# Mutating an antibody Fv against a tsetse fly Sen15 domain

The binder covered a surface of strands, loops and flanking helices on the tRNA-splicing endonuclease subunit Sen15 domain-containing protein from Glossina. This surface mixed charged and polar side chains with hydrophobic patches. Every structure and binding outcome here was computed, and nothing was tested experimentally.

Target sequence: MNFITMLKDFQSMGCTDQSKCAVACRVYMDLVEDKRYTDIKKIFDENLNIIYLKSQFSTTGLVTILPTLDCQEVDFQLIEQLQSKNENKSLTLAICDTSSNILYYKLTNGFVEKT

Starting Fv: VH: QVQLQESGPGLVKPSETLSLTCTVSGGSVSSKKYLWGWIRQPPGKGLEWIGSIKNGESTYYNPSLKSRVTISVDTSKNQFSLKMNSMTAADTAVYYCARGSRLYYYDPYLLISIYIQYWGQGTLVTVSS VL: QSALTQPPSVSGAPGQRVAISCTGSSANIGAGADVHWYQQLPRTAPKLLIYGNDILPSGVPDRFSGSQSGTSASLVITGLQPEDEADYFCQSRGLGPGTLVFGTGTKVTVL

Modelled complex:
Amino acid sequence: MNFITMLKDFQSMGCTDQSKCAVACRVYMDLVEDKRYTDIKKIFDENLNIIYLKSQFSTTGLVTILPTLDCQEVDFQLIEQLQSKNENKSLTLAICDTSSNILYYKLTNGFVEKT
Amino acid sequence: QVQLQESGPGLVKPSETLSLTCTVSGGSVSSKKYLWGWIRQPPGKGLEWIGSIKNGESTYYNPSLKSRVTISVDTSKNQFSLKMNSMTAADTAVYYCARGSRLYYYDPYLLISIYIQYWGQGTLVTVSS
Amino acid sequence: QSALTQPPSVSGAPGQRVAISCTGSSANIGAGADVHWYQQLPRTAPKLLIYGNDILPSGVPDRFSGSQSGTSASLVITGLQPEDEADYFCQSRGLGPGTLVFGTGTKVTVL
Repeated sequence: MNFITMLKDFQSMGCTDQSKCAVACRVYMDLVEDKRYTDIKKIFDENLNIIYLKSQFSTTGLVTILPTLDCQEVDFQLIEQLQSKNENKSLTLAICDTSSNILYYKLTNGFVEKT
Repeated sequence: QVQLQESGPGLVKPSETLSLTCTVSGGSVSSKKYLWGWIRQPPGKGLEWIGSIKNGESTYYNPSLKSRVTISVDTSKNQFSLKMNSMTAADTAVYYCARGSRLYYYDPYLLISIYIQYWGQGTLVTVSS
Repeated sequence: QSALTQPPSVSGAPGQRVAISCTGSSANIGAGADVHWYQQLPRTAPKLLIYGNDILPSGVPDRFSGSQSGTSASLVITGLQPEDEADYFCQSRGLGPGTLVFGTGTKVTVL
């Protein structure tokens, strides 16, 4: 999988923030190549100006992944909006540093787990 | 914070043209991010999307109404408008102006979904002799 | 462009759970298009309740939730309150580019 080719998919969704496109692309490639996720939808919300990923991860329902840079402030109101009380959905924060290392923090019904 | 206000006549005679204007405050109608649209609701009935305009792109219309509808933008007044020709009694409804936003999905084809965050208060238009 | 199908009405007592279905086709919901939901209180304009299947805008109580599966979507209200008595409409993309379509609407009655 080629980063530049995949980055074009994220850019074609209309997001003009190139750092958001790059972080989302980096997280997407990690999920597909290293974490073996399947059927990942790439989503750009033009109103909120965010890119997020959704996957039907095997047996537990939908997983929503929010790519973010480690230097950015965490928007807890956005996280609360994306986090559902539906037991068939979970939110994972994917925090990417400037060296392209990614840490995943899963939120389930008020719990945060490093993955 | 964004507010939308419909203005126009409440009574239209059969076969005449409806003209409504939506005034936008707390935002700019010239923004490329949003769709500016019209939705109607006959009394006691459901919602029907009429059309939307995305500045710098295309105007999109409900295929069943397309032949008699025009949506336009006046950036100098921060307004957008609906014209609907050949009005009949079946067109009696509350008319809402609205601001929509896109969700984009890509895999492997680009899909677009539109949600409506802001609605005007609505204006009743009655078509009667 | 047919409307999305919703039951005409559902009812429940205060504190109960109610669910509203929204059924589309393989061309919209079944193709992966999101479903959005609007609440219309009596004699008011609709307001956005849920978008992107399951995202609650700021200020919407968390007793509202949404989901999508196959060609259908569902709005669930837990802990039903008297102020939830309203009409609820789903909405998704239409068949043409840039178009959208509403559901037939569901009246929720609180007993």

Numbering is sequential along each chain. Binder residues are labelled HC (heavy chain) or LC (light chain), and unlabelled residues belong to the target.

At the start, CDR-H3 ran along Lys42 to Asn47, pairing backbone to backbone and reaching Asp9 and Met13. CDR-L2 and nearby framework met Asp45, Lys54 and the region from Gln81 to Lys89. Each trial mutated the running best and was compared with it.

## 1. HC L103G

HC Leu103, in CDR-H3, rested against Asp45. With glycine there, predicted affinity fell sharply, and the starting design was retained. No reliable binding mode emerged. Glycine probably left a gap and loosened a segment whose neighbors hydrogen-bonded to the target backbone.

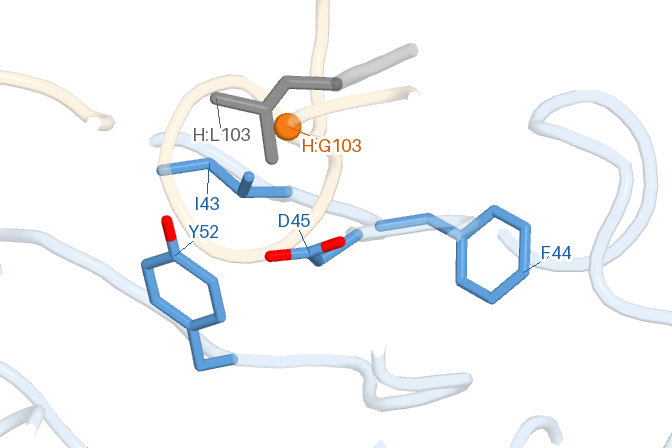
HC L103G overlaid on the earlier pose near Ile43, Phe44, Asp45 and Tyr52, with the old side chain gray, the new one orange and target residues blue. Throughout, dashed lines are the polar contacts of just the one model drawn; the text counts only contacts that most of the models share.

## 2. HC Y106H + LC L56R

HC Tyr106 lay against Asp9 and Met13 and paired with the Lys42 backbone, while LC Leu56 in CDR-L2 grazed Gln81. The variant was a better predicted binder and became the running best.

HC His106 preserved the tyrosine's contacts, and LC Arg56 formed a backbone hydrogen bond with Gln81. HC Tyr104 also gained a hydrogen bond to Glu46, and LC Ile55 reached Tyr52. A closer fit of both loops may explain the gain, which could not be assigned to either mutation.

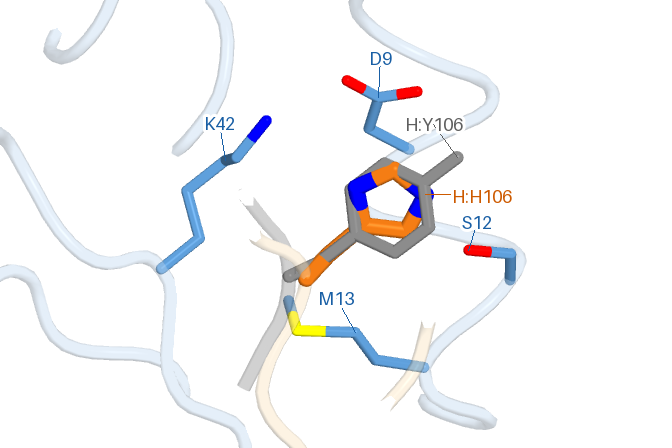
HC Y106H beside Asp9, Ser12, Met13 and Lys42.

## 3. LC S58E

LC Ser58 made only glancing contact with Gln77 and Gln81. Predicted affinity was essentially unchanged, so the mutation was not kept. Glutamate touched the same residues just as lightly, suggesting a peripheral position with no charged partner.

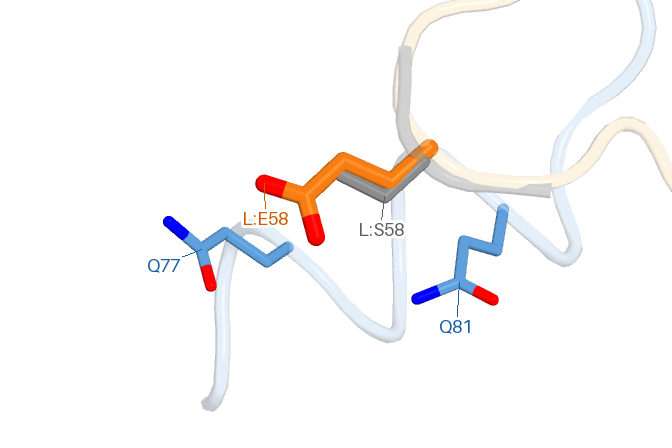
LC S58E near Gln77 and Gln81.

## 4. HC L103F + HC Y104H

HC Leu103 contacted Asp45. HC Tyr104 lay against Met13, Phe44 and Glu46, hydrogen-bonding to Glu46 and the Phe44 backbone. The double mutant was a far poorer predicted binder and was discarded.

Its placement on the target was uncertain. Phenylalanine may have crowded its site, or the smaller, more polar histidine may have covered Met13 and Phe44 poorly.

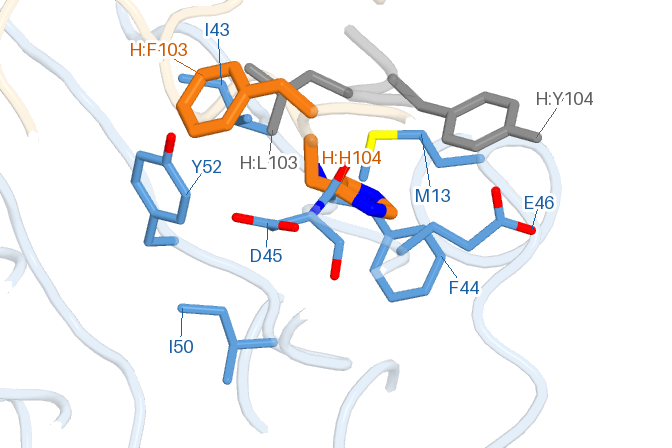
HC L103F + HC Y104H overlaid on the earlier pose near Met13, Ile43, Phe44, Asp45 and Glu46.

## 5. LC I55Y

LC Ile55 in CDR-L2 nestled against Tyr52, Gln81 and Leu82. Tyrosine lowered predicted affinity and was dropped.

The new ring kept Tyr52 and Leu82 and hydrogen-bonded to Thr64, but no longer lay against Gln81. Framework residue LC Tyr51 switched its hydrogen bond from Asp45 to Gln81. The extra bulk apparently disturbed an arrangement that suited a compact aliphatic side chain.

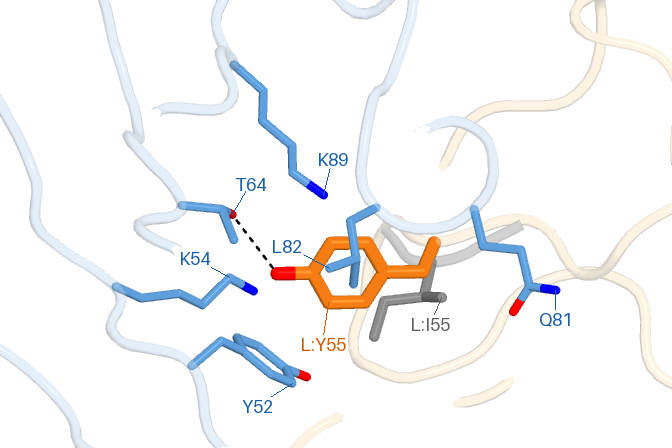
LC I55Y among Tyr52, Thr64, Gln81 and Leu82.

## 6. HC Y104D + LC P57G

HC Tyr104 spanned Met13, Phe44 and Glu46, whereas LC Pro57 only brushed Gln81. Predicted affinity fell steeply, and the running best stood.

The complex could not be modelled with confidence. Aspartate removed an aromatic surface and would have put negative charge near Glu46, making it the likelier cause, although added flexibility from glycine could have contributed.

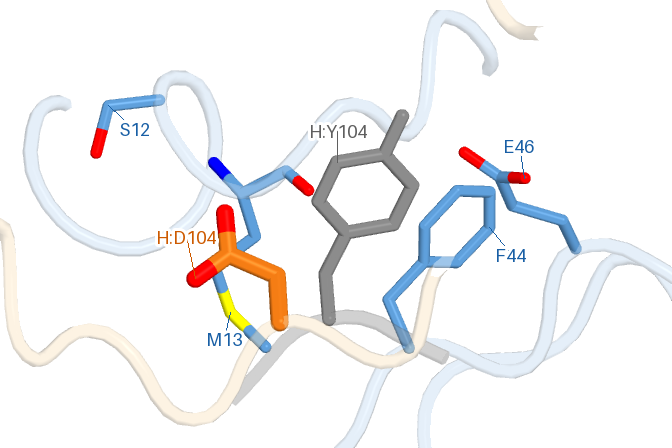
HC Y104D near Ser12, Met13, Phe44 and Glu46.

## 7. HC D107S + HC Q117L

In CDR-H3, HC Asp107 scarcely reached Lys41, and HC Gln117 had hydrogen-bonded to Asn47. Predicted affinity rose, making this the new running best.

HC Ser107 settled against Lys41. HC Leu117 only skimmed Asn47, which gained a hydrogen bond from HC Arg99. Aspartate had formed no salt bridge with Lys41, so a small neutral residue may have been easier to bury, but the two mutations were not separated.

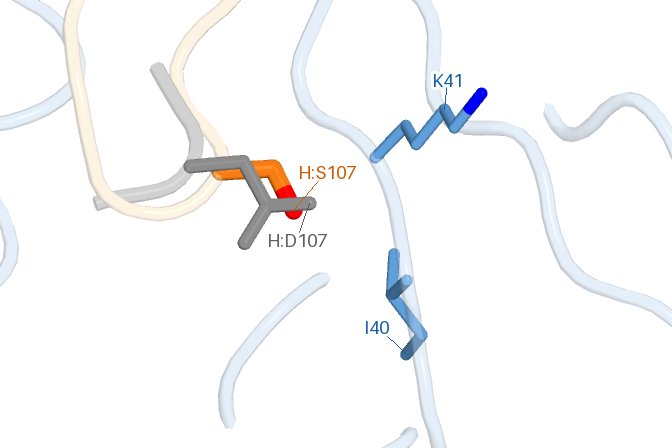
HC D107S beside Ile40 and Lys41.

## 8. HC K33R + HC S107D

HC Lys33 in CDR-H1 leaned on Glu46, and HC Ser107 on Lys41. This pair gave a poorer predicted binder and was not carried forward.

HC Arg33 kept the Glu46 contact without adding a salt bridge, while the restored aspartate again had little contact with Lys41. That fitted a preference for serine at HC position 107, though arginine may have shared the cost.

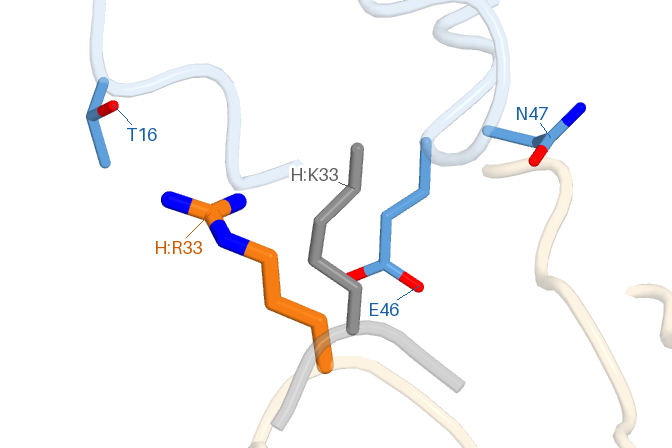
HC K33R near Thr16, Glu46 and Asn47.

## 9. LC D54G + LC P57V

LC Asp54 in CDR-L2 formed salt bridges with Lys54 and Lys89, and LC Pro57 sat at the edge of Gln81. Predicted affinity fell, and both mutations were dropped.

Glycine lost both salt bridges, while valine remained marginal. New hydrogen bonds involving backbone atoms linked LC Asn53 to both lysines and LC Arg56 to Gln83. These apparently did not make up for the lost charge pairing.

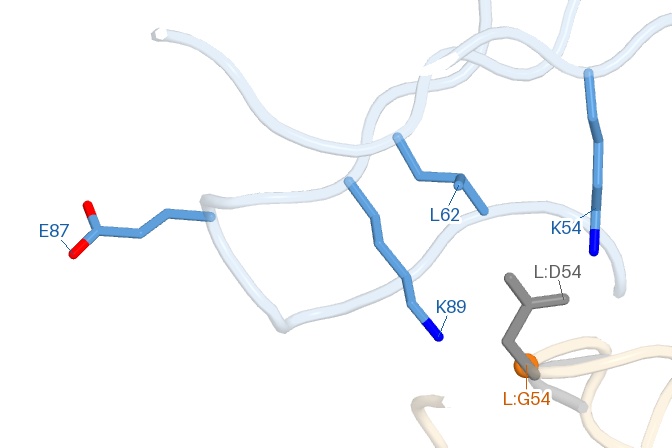
LC D54G near Lys54, Leu62, Glu87 and Lys89.

## 10. HC R102L + LC Y51F

HC Arg102 in CDR-H3 paired with Glu46 through their backbones, and LC Tyr51 hydrogen-bonded to Asp45. The result, a much poorer predicted binder, was set aside.

No dependable pose was found. Phenylalanine lacked the hydroxyl that bonded to Asp45, and leucine removed a positive charge near acidic residues. This trial alone could not distinguish the two effects.

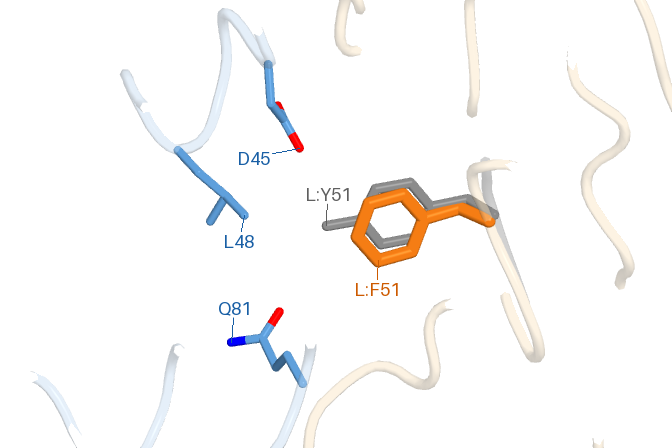
LC Y51F overlaid on the earlier pose near Asp45, Leu48 and Gln81.

## 11. HC Y105K + LC D54P

HC Tyr105 in CDR-H3 covered Ile43, and LC Asp54 bridged Lys54 and Lys89. Predicted affinity fell heavily, leaving the running best in place.

The model gave no trustworthy complex. Proline removed the acidic partner of both lysines and may have distorted CDR-L2. The new lysine could also have been ill suited to hydrophobic Ile43 and the nearby Lys41 and Lys42.

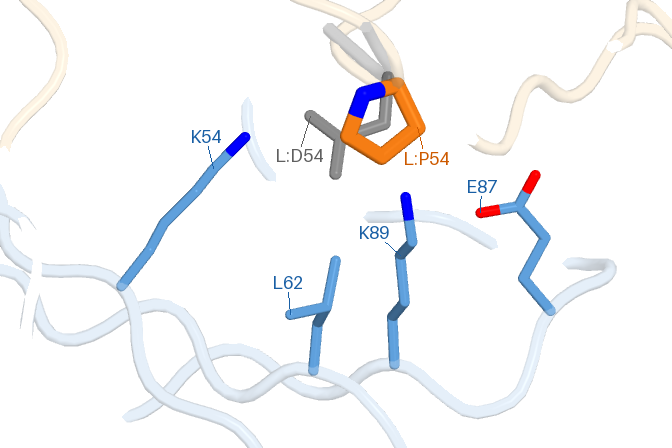
LC D54P overlaid on the earlier pose near Lys54, Leu62, Glu87 and Lys89.

## 12. HC S101H

HC Ser101 in CDR-H3 sat against Asn47. Histidine made the Fv a far poorer predicted binder and was not kept.

It hydrogen-bonded to Asn47, but HC Arg99 and HC Tyr115 lost their own bonds to that residue. The salt bridge from HC Lys54 in CDR-H2 to Glu46 also disappeared. The ring probably crowded a polar network that needed a small residue here.

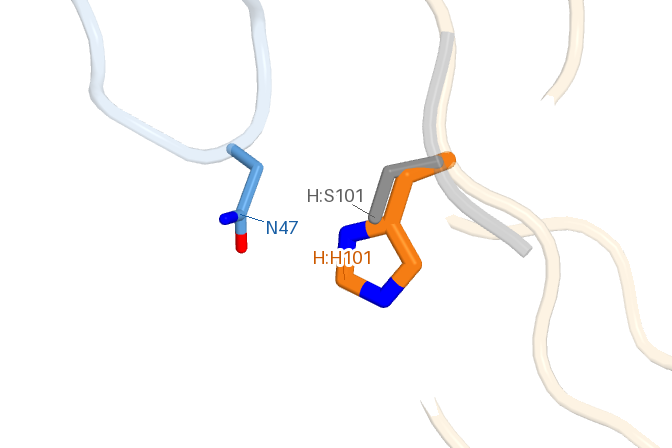
HC S101H beside Asn47.

## 13. HC L110F

HC Leu110 in CDR-H3 touched Met13. Predicted affinity fell with phenylalanine, so leucine stayed.

The Met13 contact persisted, and hydrogen bonds appeared from HC His106 to Lys42 and from HC Ser107 to the Ile40 backbone. These contacts did not explain the decline.

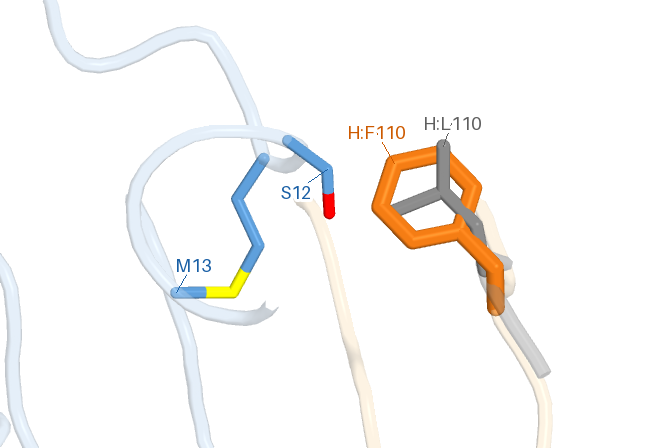
HC L110F near Ser12 and Met13.

## 14. HC R102L

HC Arg102, backbone-paired with Glu46, was now mutated alone. Predicted affinity again fell sharply, and arginine was retained.

No convincing pose remained. This mutation was therefore sufficient to account for trial 10, leaving the effect of LC Y51F unknown. Since leucine can make the same backbone bond, arginine probably contributed through charge or loop conformation.

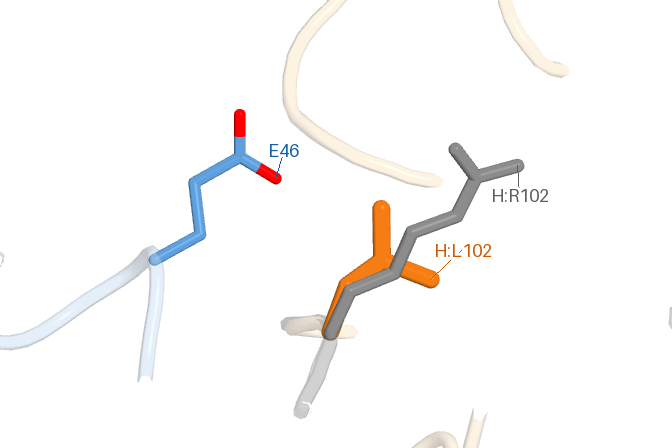
HC R102L beside Glu46.

## 15. HC Y105V

HC Tyr105 lay over Ile43. The valine variant was a better predicted binder and took over as the running best.

Valine only lightly touched Lys41, Lys42 and Ile43. However, HC Leu103 now reached Ile43, and HC Lys33 contacted Asn47 and hydrogen-bonded to its backbone, while LC Arg56 lost its bond with Gln81. A smaller, β-branched residue may have favored the extended loop conformation and let its neighbors settle closer.

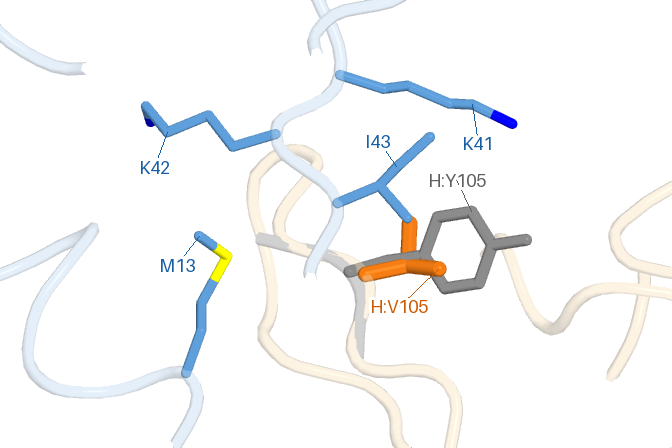
HC Y105V near Met13, Lys41, Lys42 and Ile43.

## 16. HC S31D + HC H106K

HC Ser31 in CDR-H1 had no persistent target contact. HC His106 touched Asp9 and Met13 and hydrogen-bonded to Lys42, in addition to pairing with its backbone. Predicted affinity held about level, and neither mutation was adopted.

HC Asp31 stayed clear of the target. HC Lys106 kept the backbone pairing and formed a salt bridge with Asp9, and LC Ser58 bonded to Gln77. Both HC positions 106 and 110 lost Met13, however, and HC Lys33 lost Asn47. Gains and losses plausibly cancelled.

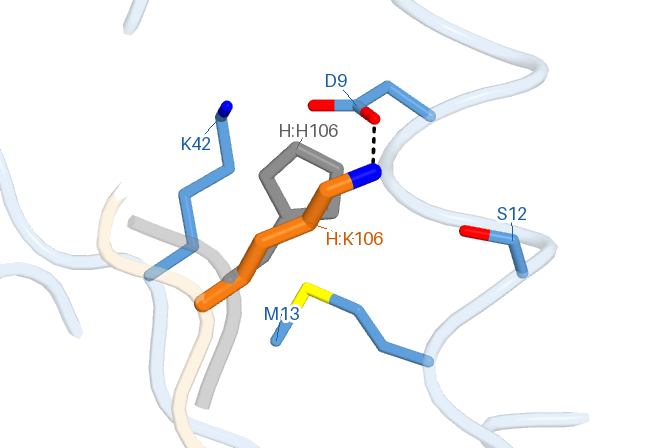
HC H106K beside Asp9, Ser12, Met13 and Lys42.

## The best design and what the predictions favored

The best design came from trial 15 and carried HC Y105V + HC Y106H + HC D107S + HC Q117L + LC L56R. It was a far better predicted binder than the starting Fv, with a confidently modelled interface.

Final Fv: VH: QVQLQESGPGLVKPSETLSLTCTVSGGSVSSKKYLWGWIRQPPGKGLEWIGSIKNGESTYYNPSLKSRVTISVDTSKNQFSLKMNSMTAADTAVYYCARGSRLYVHSPYLLISIYILYWGQGTLVTVSS VL: QSALTQPPSVSGAPGQRVAISCTGSSANIGAGADVHWYQQLPRTAPKLLIYGNDIRPSGVPDRFSGSQSGTSASLVITGLQPEDEADYFCQSRGLGPGTLVFGTGTKVTVL

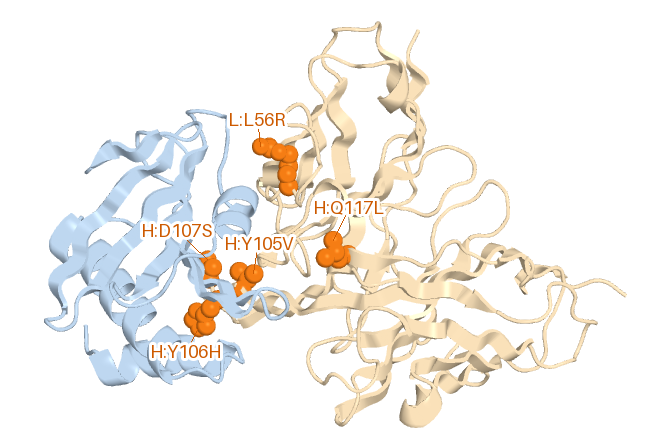
The final complex, with the target pale blue, the binder pale orange and side chains that differ from the start shown as orange spheres.

The predictions favored a CDR-H3 that paired with the backbone of Lys42, Phe44 and Glu46 through HC positions 106, 104 and 102. They supported arginine at HC 102, leucine at HC 103 against Ile43 and Asp45, tyrosine at HC 104 over Met13 and Phe44, and compact valine at HC 105. Histidine at HC 106 and serine at HC 107 were favored only alongside other mutations.

Around Asp45 to Asn47, the preferred models kept a small HC Ser101, hydrogen bonds from HC Arg99, HC Tyr115 and LC Tyr51, and the HC Lys54 salt bridge. CDR-L2 fared best with acidic LC Asp54 facing Lys54 and aliphatic LC Ile55 against Tyr52 and Leu82.

The predictions argued against glycine at HC 103, leucine at HC 102, and rings at HC 101, HC 110 or LC 55. Variants that replaced HC Tyr104 or LC Asp54 also fared badly, though each carried a second mutation. A new hydrogen bond or salt bridge brought no predicted gain when it displaced the existing contacts around Met13 or Asp45 to Asn47.